# Side-chain changes in a minibinder against a bacterial HIT domain protein

The target is a bacterial protein containing a HIT (histidine triad) domain, and the binder is a helical miniprotein of 73 residues.

Target sequence: MSDECIFCKIIKGEIPCNKVLENDKFLAFHDINPVTKVHILVIPKNHVANIAHLTEEKAAYVEGILPFIKDVAKEAGLSADGYRVVFNTGAKAGQSVFHLHAHILGGQELGWPEI

Starting binder: SAYGLSAEAYERLLLKQAALITKLEEQGYYTPELQKKNLMSDDAEEYIKKNAPEIYKDLKEFREERKKAKAAQ

This is the structural model for those sequences.
Amino acid sequence: MSDECIFCKIIKGEIPCNKVLENDKFLAFHDINPVTKVHILVIPKNHVANIAHLTEEKAAYVEGILPFIKDVAKEAGLSADGYRVVFNTGAKAGQSVFHLHAHILGGQELGWPEI
Amino acid sequence: SAYGLSAEAYERLLLKQAALITKLEEQGYYTPELQKKNLMSDDAEEYIKKNAPEIYKDLKEFREERKKAKAAQ
């Protein structure tokens, strides 16, 4: 665990977040800078910087993340209309906090990315 | 970035949101109904304006600071 990581501080309860859902492995909370009407972040409680840093040992950190994302999307009311799940891997791909996180984007019509 | 915020600005804003949440909790306004809303949404702003007017100024200040941080990118 990184004591310098802001998401790790949220996980430890050192600072509160706008929580959506939580289990023993994952935490979901609203993004402070939403780009869609619903914009939720899902993070593993065990720290890993991103997908590229998932070694064989660390694969367990994200085991079950897709089922948890399904539950988060349901809690957020997105099941019927749909949502997009994005993992940004690395700074050039838009990653700003180096603790692995999924973005759940929804609550509105979503265009295809113009990258 | 896709967000228009530097990493430093994002972390600073997370800490300011944490302070806002703490204040809402301490004063009894961080109800389940508010918790379901993104605090940066218009729905949350309307809820706080109506139900927690003494905290509404803090929310407006936070949203303005976010705008400034995005413009600085």

The site is mostly loop, including the target's Ile15 to Lys19 and Asp31 to Val35, with Ile6 on a helix and His30, His39 and His103 on strands. The binder meets it mainly with its N-terminal loop, first helix and residues around positions 30 to 40. All structures and binding outcomes here are computed, and none is measured.

## Round 1: Q17L

The binder's Gln17, in helix 1, rests against the target's Ile32. The Q17L variant is predicted to perform far worse than the starting design, and no reliable bound arrangement emerges. Leucine looks a natural partner for isoleucine, so the contact does not explain this; the amide may have a role within the binder.

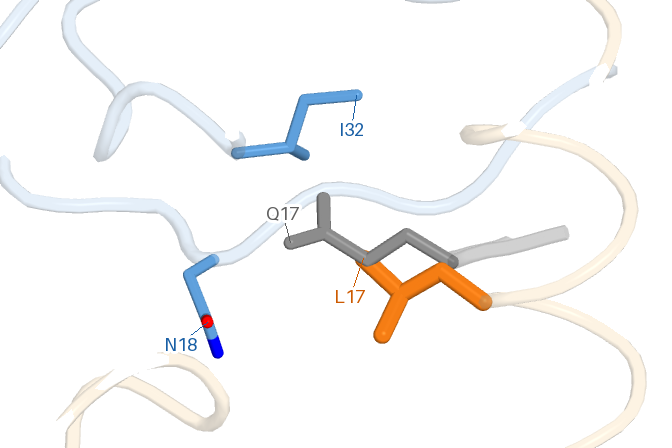
Q17L beside the target's Asn18 and Ile32, with the old side chain gray, the new one orange and target residues blue. The close-ups each come from a single predicted structure, whose polar contacts are dashed; some don't hold up in repeat predictions, and the text doesn't count them.

## Round 2: Y3H and Y10F

The binder's Tyr3 lies against the target's Val35, His39 and His103, its backbone hydrogen-bonded to Asn33. Tyr10, in helix 1, bonds to the target's Asp31 and touches Phe7, Ile32 and Val97. After Y3H and Y10F, the model shows a loss in affinity.

His3 keeps the backbone bond and Val35 but leaves both target histidines. Phe10 keeps its nonpolar partners but has no hydroxyl for Asp31. Either loss could be responsible.

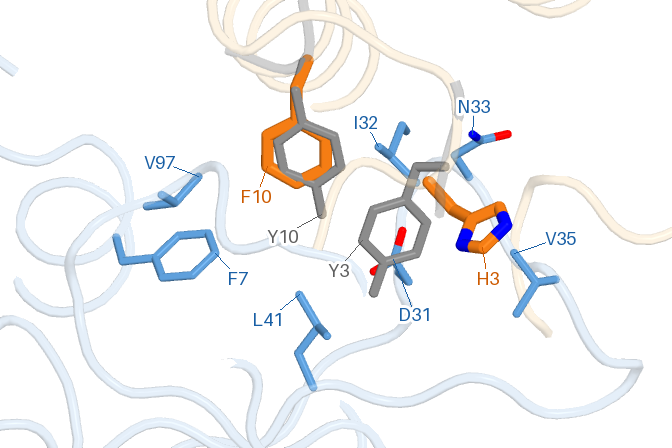
Y3H and Y10F with the target's Phe7, Asp31, Ile32, Asn33 and Val35.

## Round 3: L39Q

The binder's loop residue Leu39 touches the target's Asn18 and hydrogen-bonds to it through the backbone. The L39Q variant is predicted to associate far less readily, with no dependable placement on the target. Glutamine could make the same backbone bond, so perhaps the loop needs leucine to hold its shape.

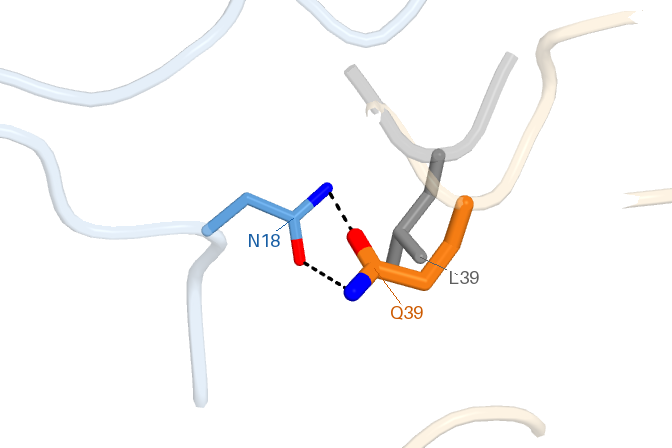
L39Q near the target's Asn18.

## Round 4: Y3F and A18T

The binder's Tyr3 covers the target's Val35, His39 and His103, while Ala18, in helix 1, sits against the target's Pro16. The model flags Y3F with A18T as a large affinity loss and cannot settle on a complex. Threonine is bulkier than alanine and less suited to a helix, but this round cannot separate its effect from that of the lost hydroxyl.

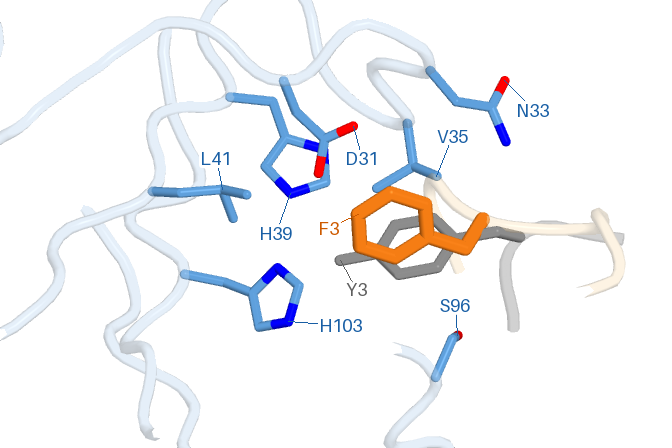
Y3F, with the variant laid onto the earlier design's pose, near the target's Asn33, Val35, His39 and His103.

## Round 5: M40V

The binder's Met40, in a loop, lies on the target's Ile32 and Pro34. Following M40V, the binder is expected to bind more tightly, and this becomes the best design so far.

Valine keeps both partners, and the backbone of the binder's Ser1 gains a bond to the target's Asp31. A compact, branched side chain may cover this nonpolar patch with less flexibility to give up than methionine.

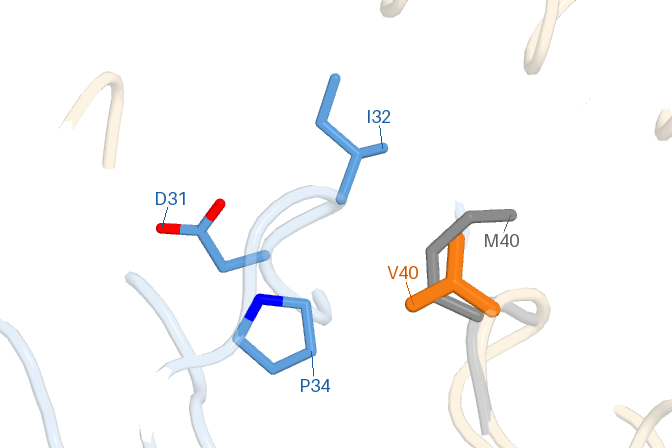
M40V with the target's Asp31, Ile32 and Pro34.

## Round 6: I21L and R66Y

The binder's Ile21, in helix 1, spans the target's Pro16, Cys17 and Asn18. Arg66, in helix 4, hydrogen-bonds to the target's Asn33 and the backbone of Ile32. With I21L and R66Y, the modelled binder appears to bind more tightly still, so both are carried forward with M40V.

Leu21 keeps the same partners. Tyr66 gives up the Ile32 bond but both bonds to Asn33 and lies against it, while the binder's Phe62 reaches Ile32. Leucine's preference for helices or the added ring contact could help; neither is tested alone.

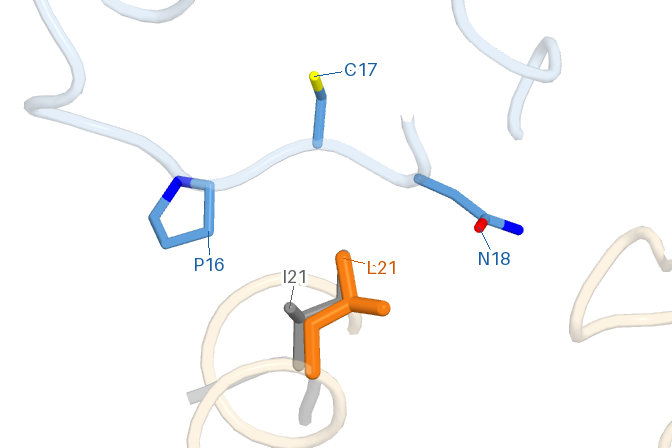
I21L against the target's Pro16, Cys17 and Asn18.

## Round 7: A18S

The binder's Ala18 presents its methyl group to the target's Pro16. The A18S variant is predicted to perform far worse than the best design so far.

Serine still touches Pro16, though the binder's Tyr10 loses contact with the target's Asn33. A hydroxyl against a proline ring probably sheds water without finding a partner, which could also apply to threonine in round 4.

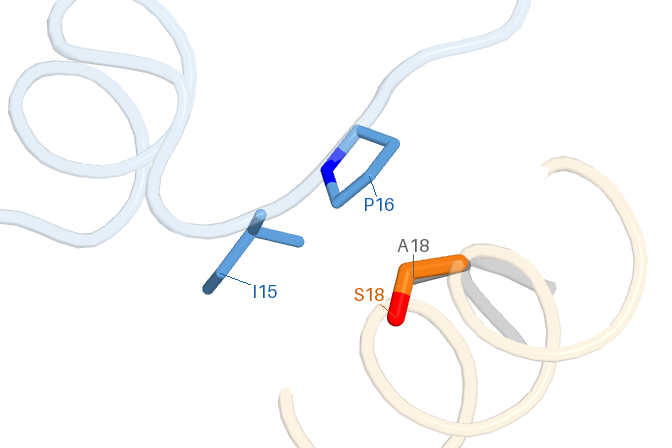
A18S beside the target's Ile15 and Pro16.

## Round 8: E11Q

The binder's Glu11, in helix 1, leans on the target's Ile6. After E11Q, computed affinity falls. Glutamine makes the same contact, so packing offers no explanation. The negative charge may matter, perhaps through attraction to the target's nearby Lys9.

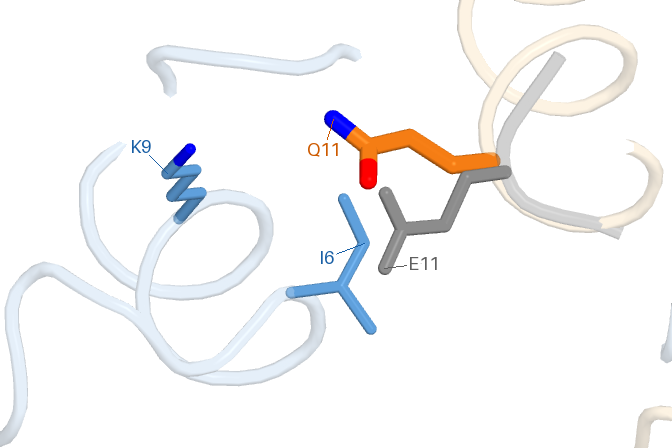
E11Q with the target's Ile6 and Lys9.

## Round 9: V40A

In the best design so far, the binder's Val40 sits on the target's Pro34. The V40A variant is predicted to associate far less readily. Alanine loses Pro34 and only grazes Ile32, so it is probably too short to cover the patch.

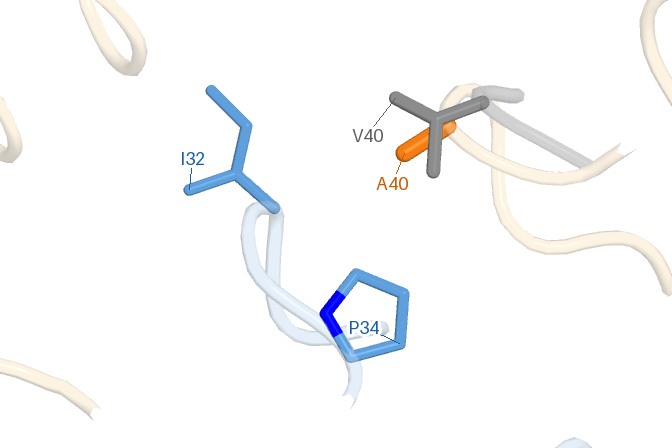
V40A near the target's Ile32 and Pro34.

## Round 10: V40Y

The binder's Val40, against the target's Pro34, now becomes tyrosine. The model flags a large affinity loss and finds no convincing binding mode. Given that methionine fits and valine does better, a broad, rigid ring probably exceeds the available space.

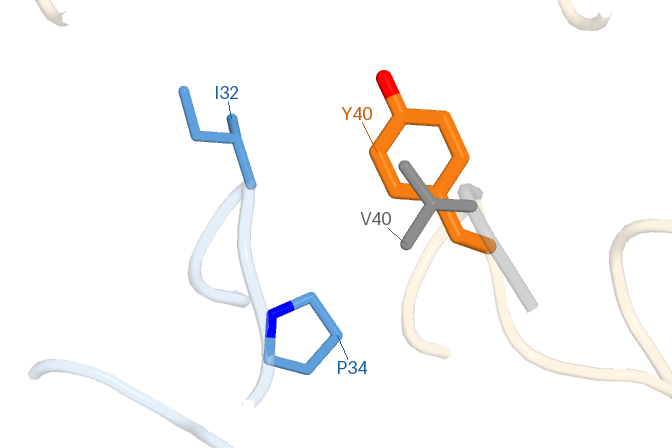
V40Y near the target's Ile32 and Pro34.

## Round 11: L13W

The binder's Leu13, in helix 1, only brushes the target's Ile32. Following L13W, the binder is expected to bind far less tightly. Tryptophan does make fuller contact with Ile32, so the contacts do not account for the loss. Its bulk may strain neighboring binder residues.

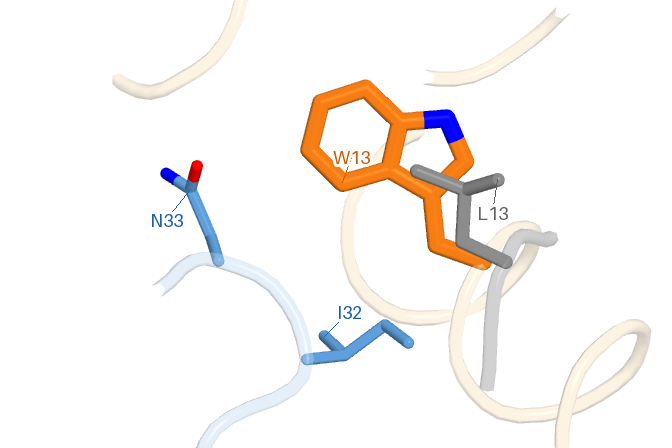
L13W with the target's Ile32 and Asn33.

## Round 12: L39Q

L39Q returns on the updated binder, where Leu39 now makes only glancing contact with the target's Asn18. The modelled variant appears to bind far less tightly, again without a well-defined complex. Such sensitivity at so marginal a contact suggests that leucine supports the binder's own structure.

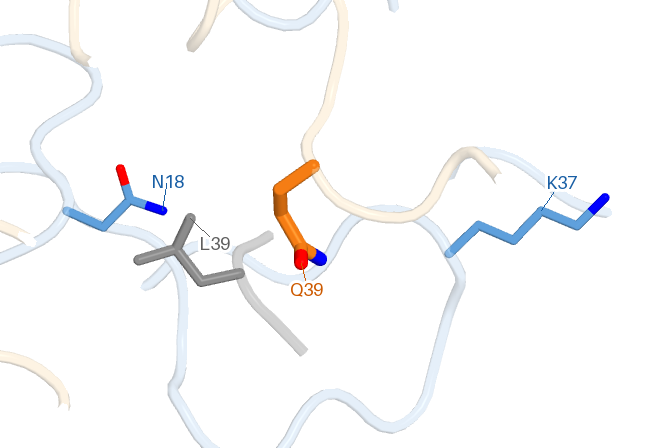
L39Q, with the variant laid onto the earlier design's pose, near the target's Asn18 and Lys37.

## Round 13: L39F

The same binder leucine, at the edge of the target's Asn18, becomes phenylalanine. The L39F variant is predicted to perform far worse than the best design so far.

The ring also just skims Asn18, and the binder's Leu21 loses its contact there. With both glutamine and phenylalanine faring badly, the position seems to need leucine's shape as well as its hydrophobicity.

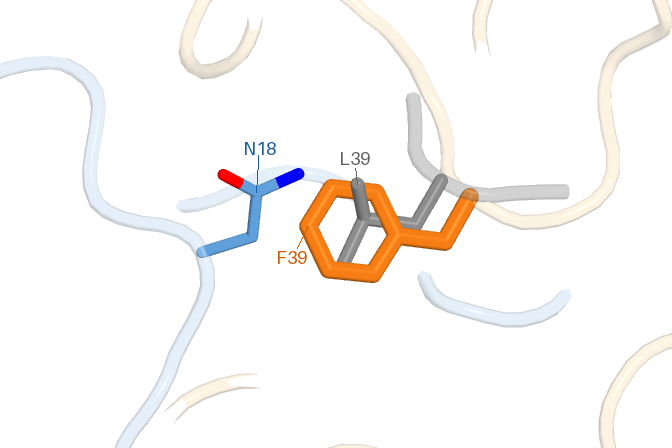
L39F near the target's Asn18.

## Round 14: L21V

The binder's Leu21 lies across the target's Pro16, Cys17 and Asn18. After L21V, the model shows a large loss in affinity.

Valine reaches only Pro16, although the binder's Ala18 picks up the target's Ile15. Isoleucine and leucine both span the whole stretch, so the missing length is the likely cause.

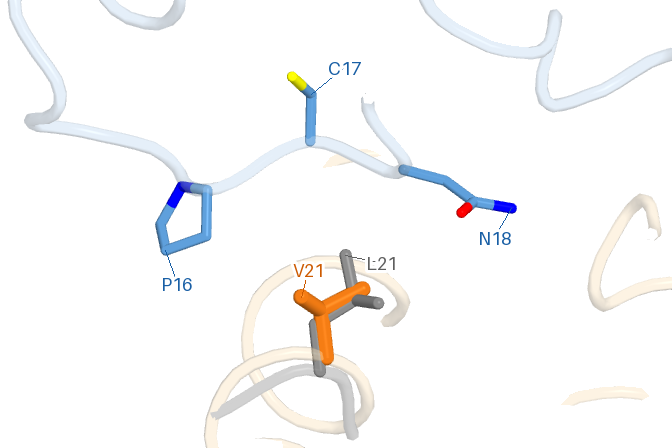
L21V against the target's Pro16, Cys17 and Asn18.

## Round 15: N38Q

The binder's loop residue Asn38 hydrogen-bonds to the backbone of the target's Asp31 and touches Pro34. The N38Q variant is predicted to associate far less readily.

Glutamine keeps Pro34, touches the target's His30 and bonds to the target backbone at Thr36, Lys37 and His39, but abandons Asp31. The extra methylene seems to carry the amide past its original partner, and the new bonds do not appear to compensate.

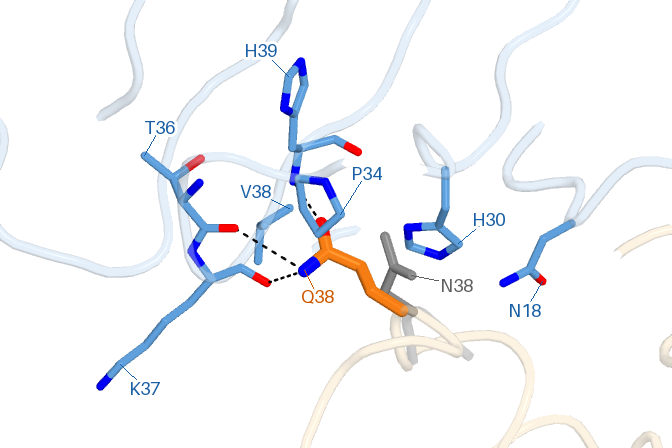
N38Q among the target's His30, Pro34, Thr36, Lys37 and His39.

## Round 16: A2P and L5A

In the binder's N-terminal loop, the Ala2 backbone bonds to the target's Asn33 and Ser96, and Leu5 rests on Asn33. The model flags A2P with L5A as a large affinity loss.

Pro2, which has no backbone NH, loses those bonds, and Ala5 makes no lasting contact. The binder's Tyr3 and Tyr10 also lose their bonds to the target's Asn33 and Asp31, respectively, despite a new salt bridge from Glu11 to the target's Lys9. The segment seems to loosen, and either change could be the cause.

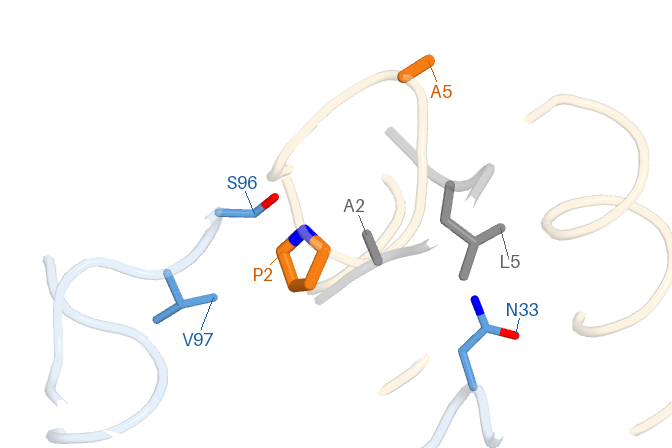
A2P and L5A with the target's Asn33, Ser96 and Val97.

## Round 17: Y3F

The binder's Tyr3 now touches the target's Val35 and bonds to Asn33 through its backbone. Following Y3F alone, the binder is expected to bind about as tightly as the best design so far, and the change is not kept.

Phenylalanine preserves both contacts and adds the target's His39, so the hydroxyl looks dispensable. That points toward A18T as the problem in round 4, although the background differed.

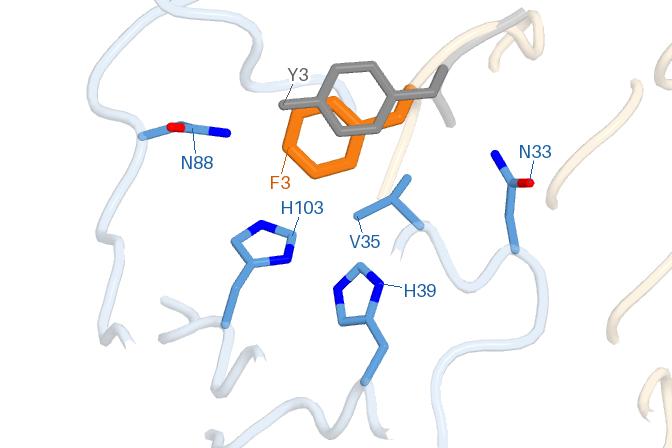
Y3F with the target's Asn33, Val35, His39 and His103.

## The final design

The best design overall comes from round 6 and carries I21L, M40V and R66Y. It is predicted to bind far better than the starting binder, with a confidently modelled interface.

Final binder: SAYGLSAEAYERLLLKQAALLTKLEEQGYYTPELQKKNLVSDDAEEYIKKNAPEIYKDLKEFREEYKKAKAAQ

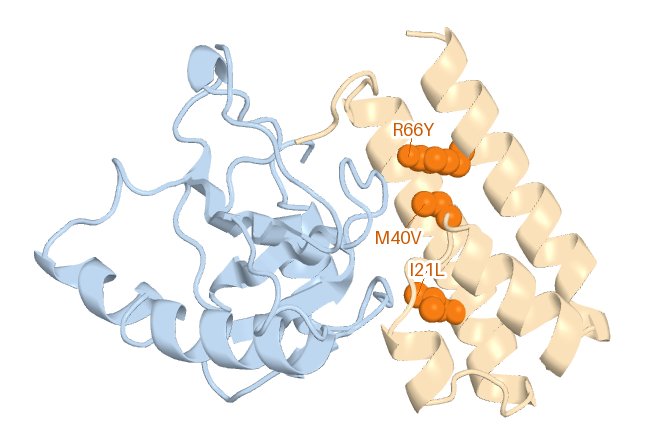
The final complex, with the target pale blue, the binder pale orange and the side chains changed from the start as orange spheres.

## What this target wants

The predictions favor closely fitted nonpolar side chains on the target's loop prolines. Against Pro16, that means alanine at binder position 18 and, at 21, a residue such as leucine that also reaches Cys17 and Asn18. Against Pro34, valine does best among the residues tried at 40.

The target's Asp31 to Asn33 stretch carries much of the rest. The favored binder bonds to Asp31 with Tyr10 and Asn38, covers Ile32 with Tyr10, Leu14, Gln17 and Phe62, and engages Asn33 with Tyr66, Lys70 and the backbone at positions 2 and 3. Position 3 accepts tyrosine or phenylalanine, while Glu11, Gln17 and Leu39 are best retained.

The predictions disfavor a hydroxyl at binder position 18, shorter side chains at 21 and 40, a longer amide at 38, the large rings tried at 13, 39 and 40, and changes that loosen the N-terminal loop. Additional contacts alone do not guarantee better predicted binding.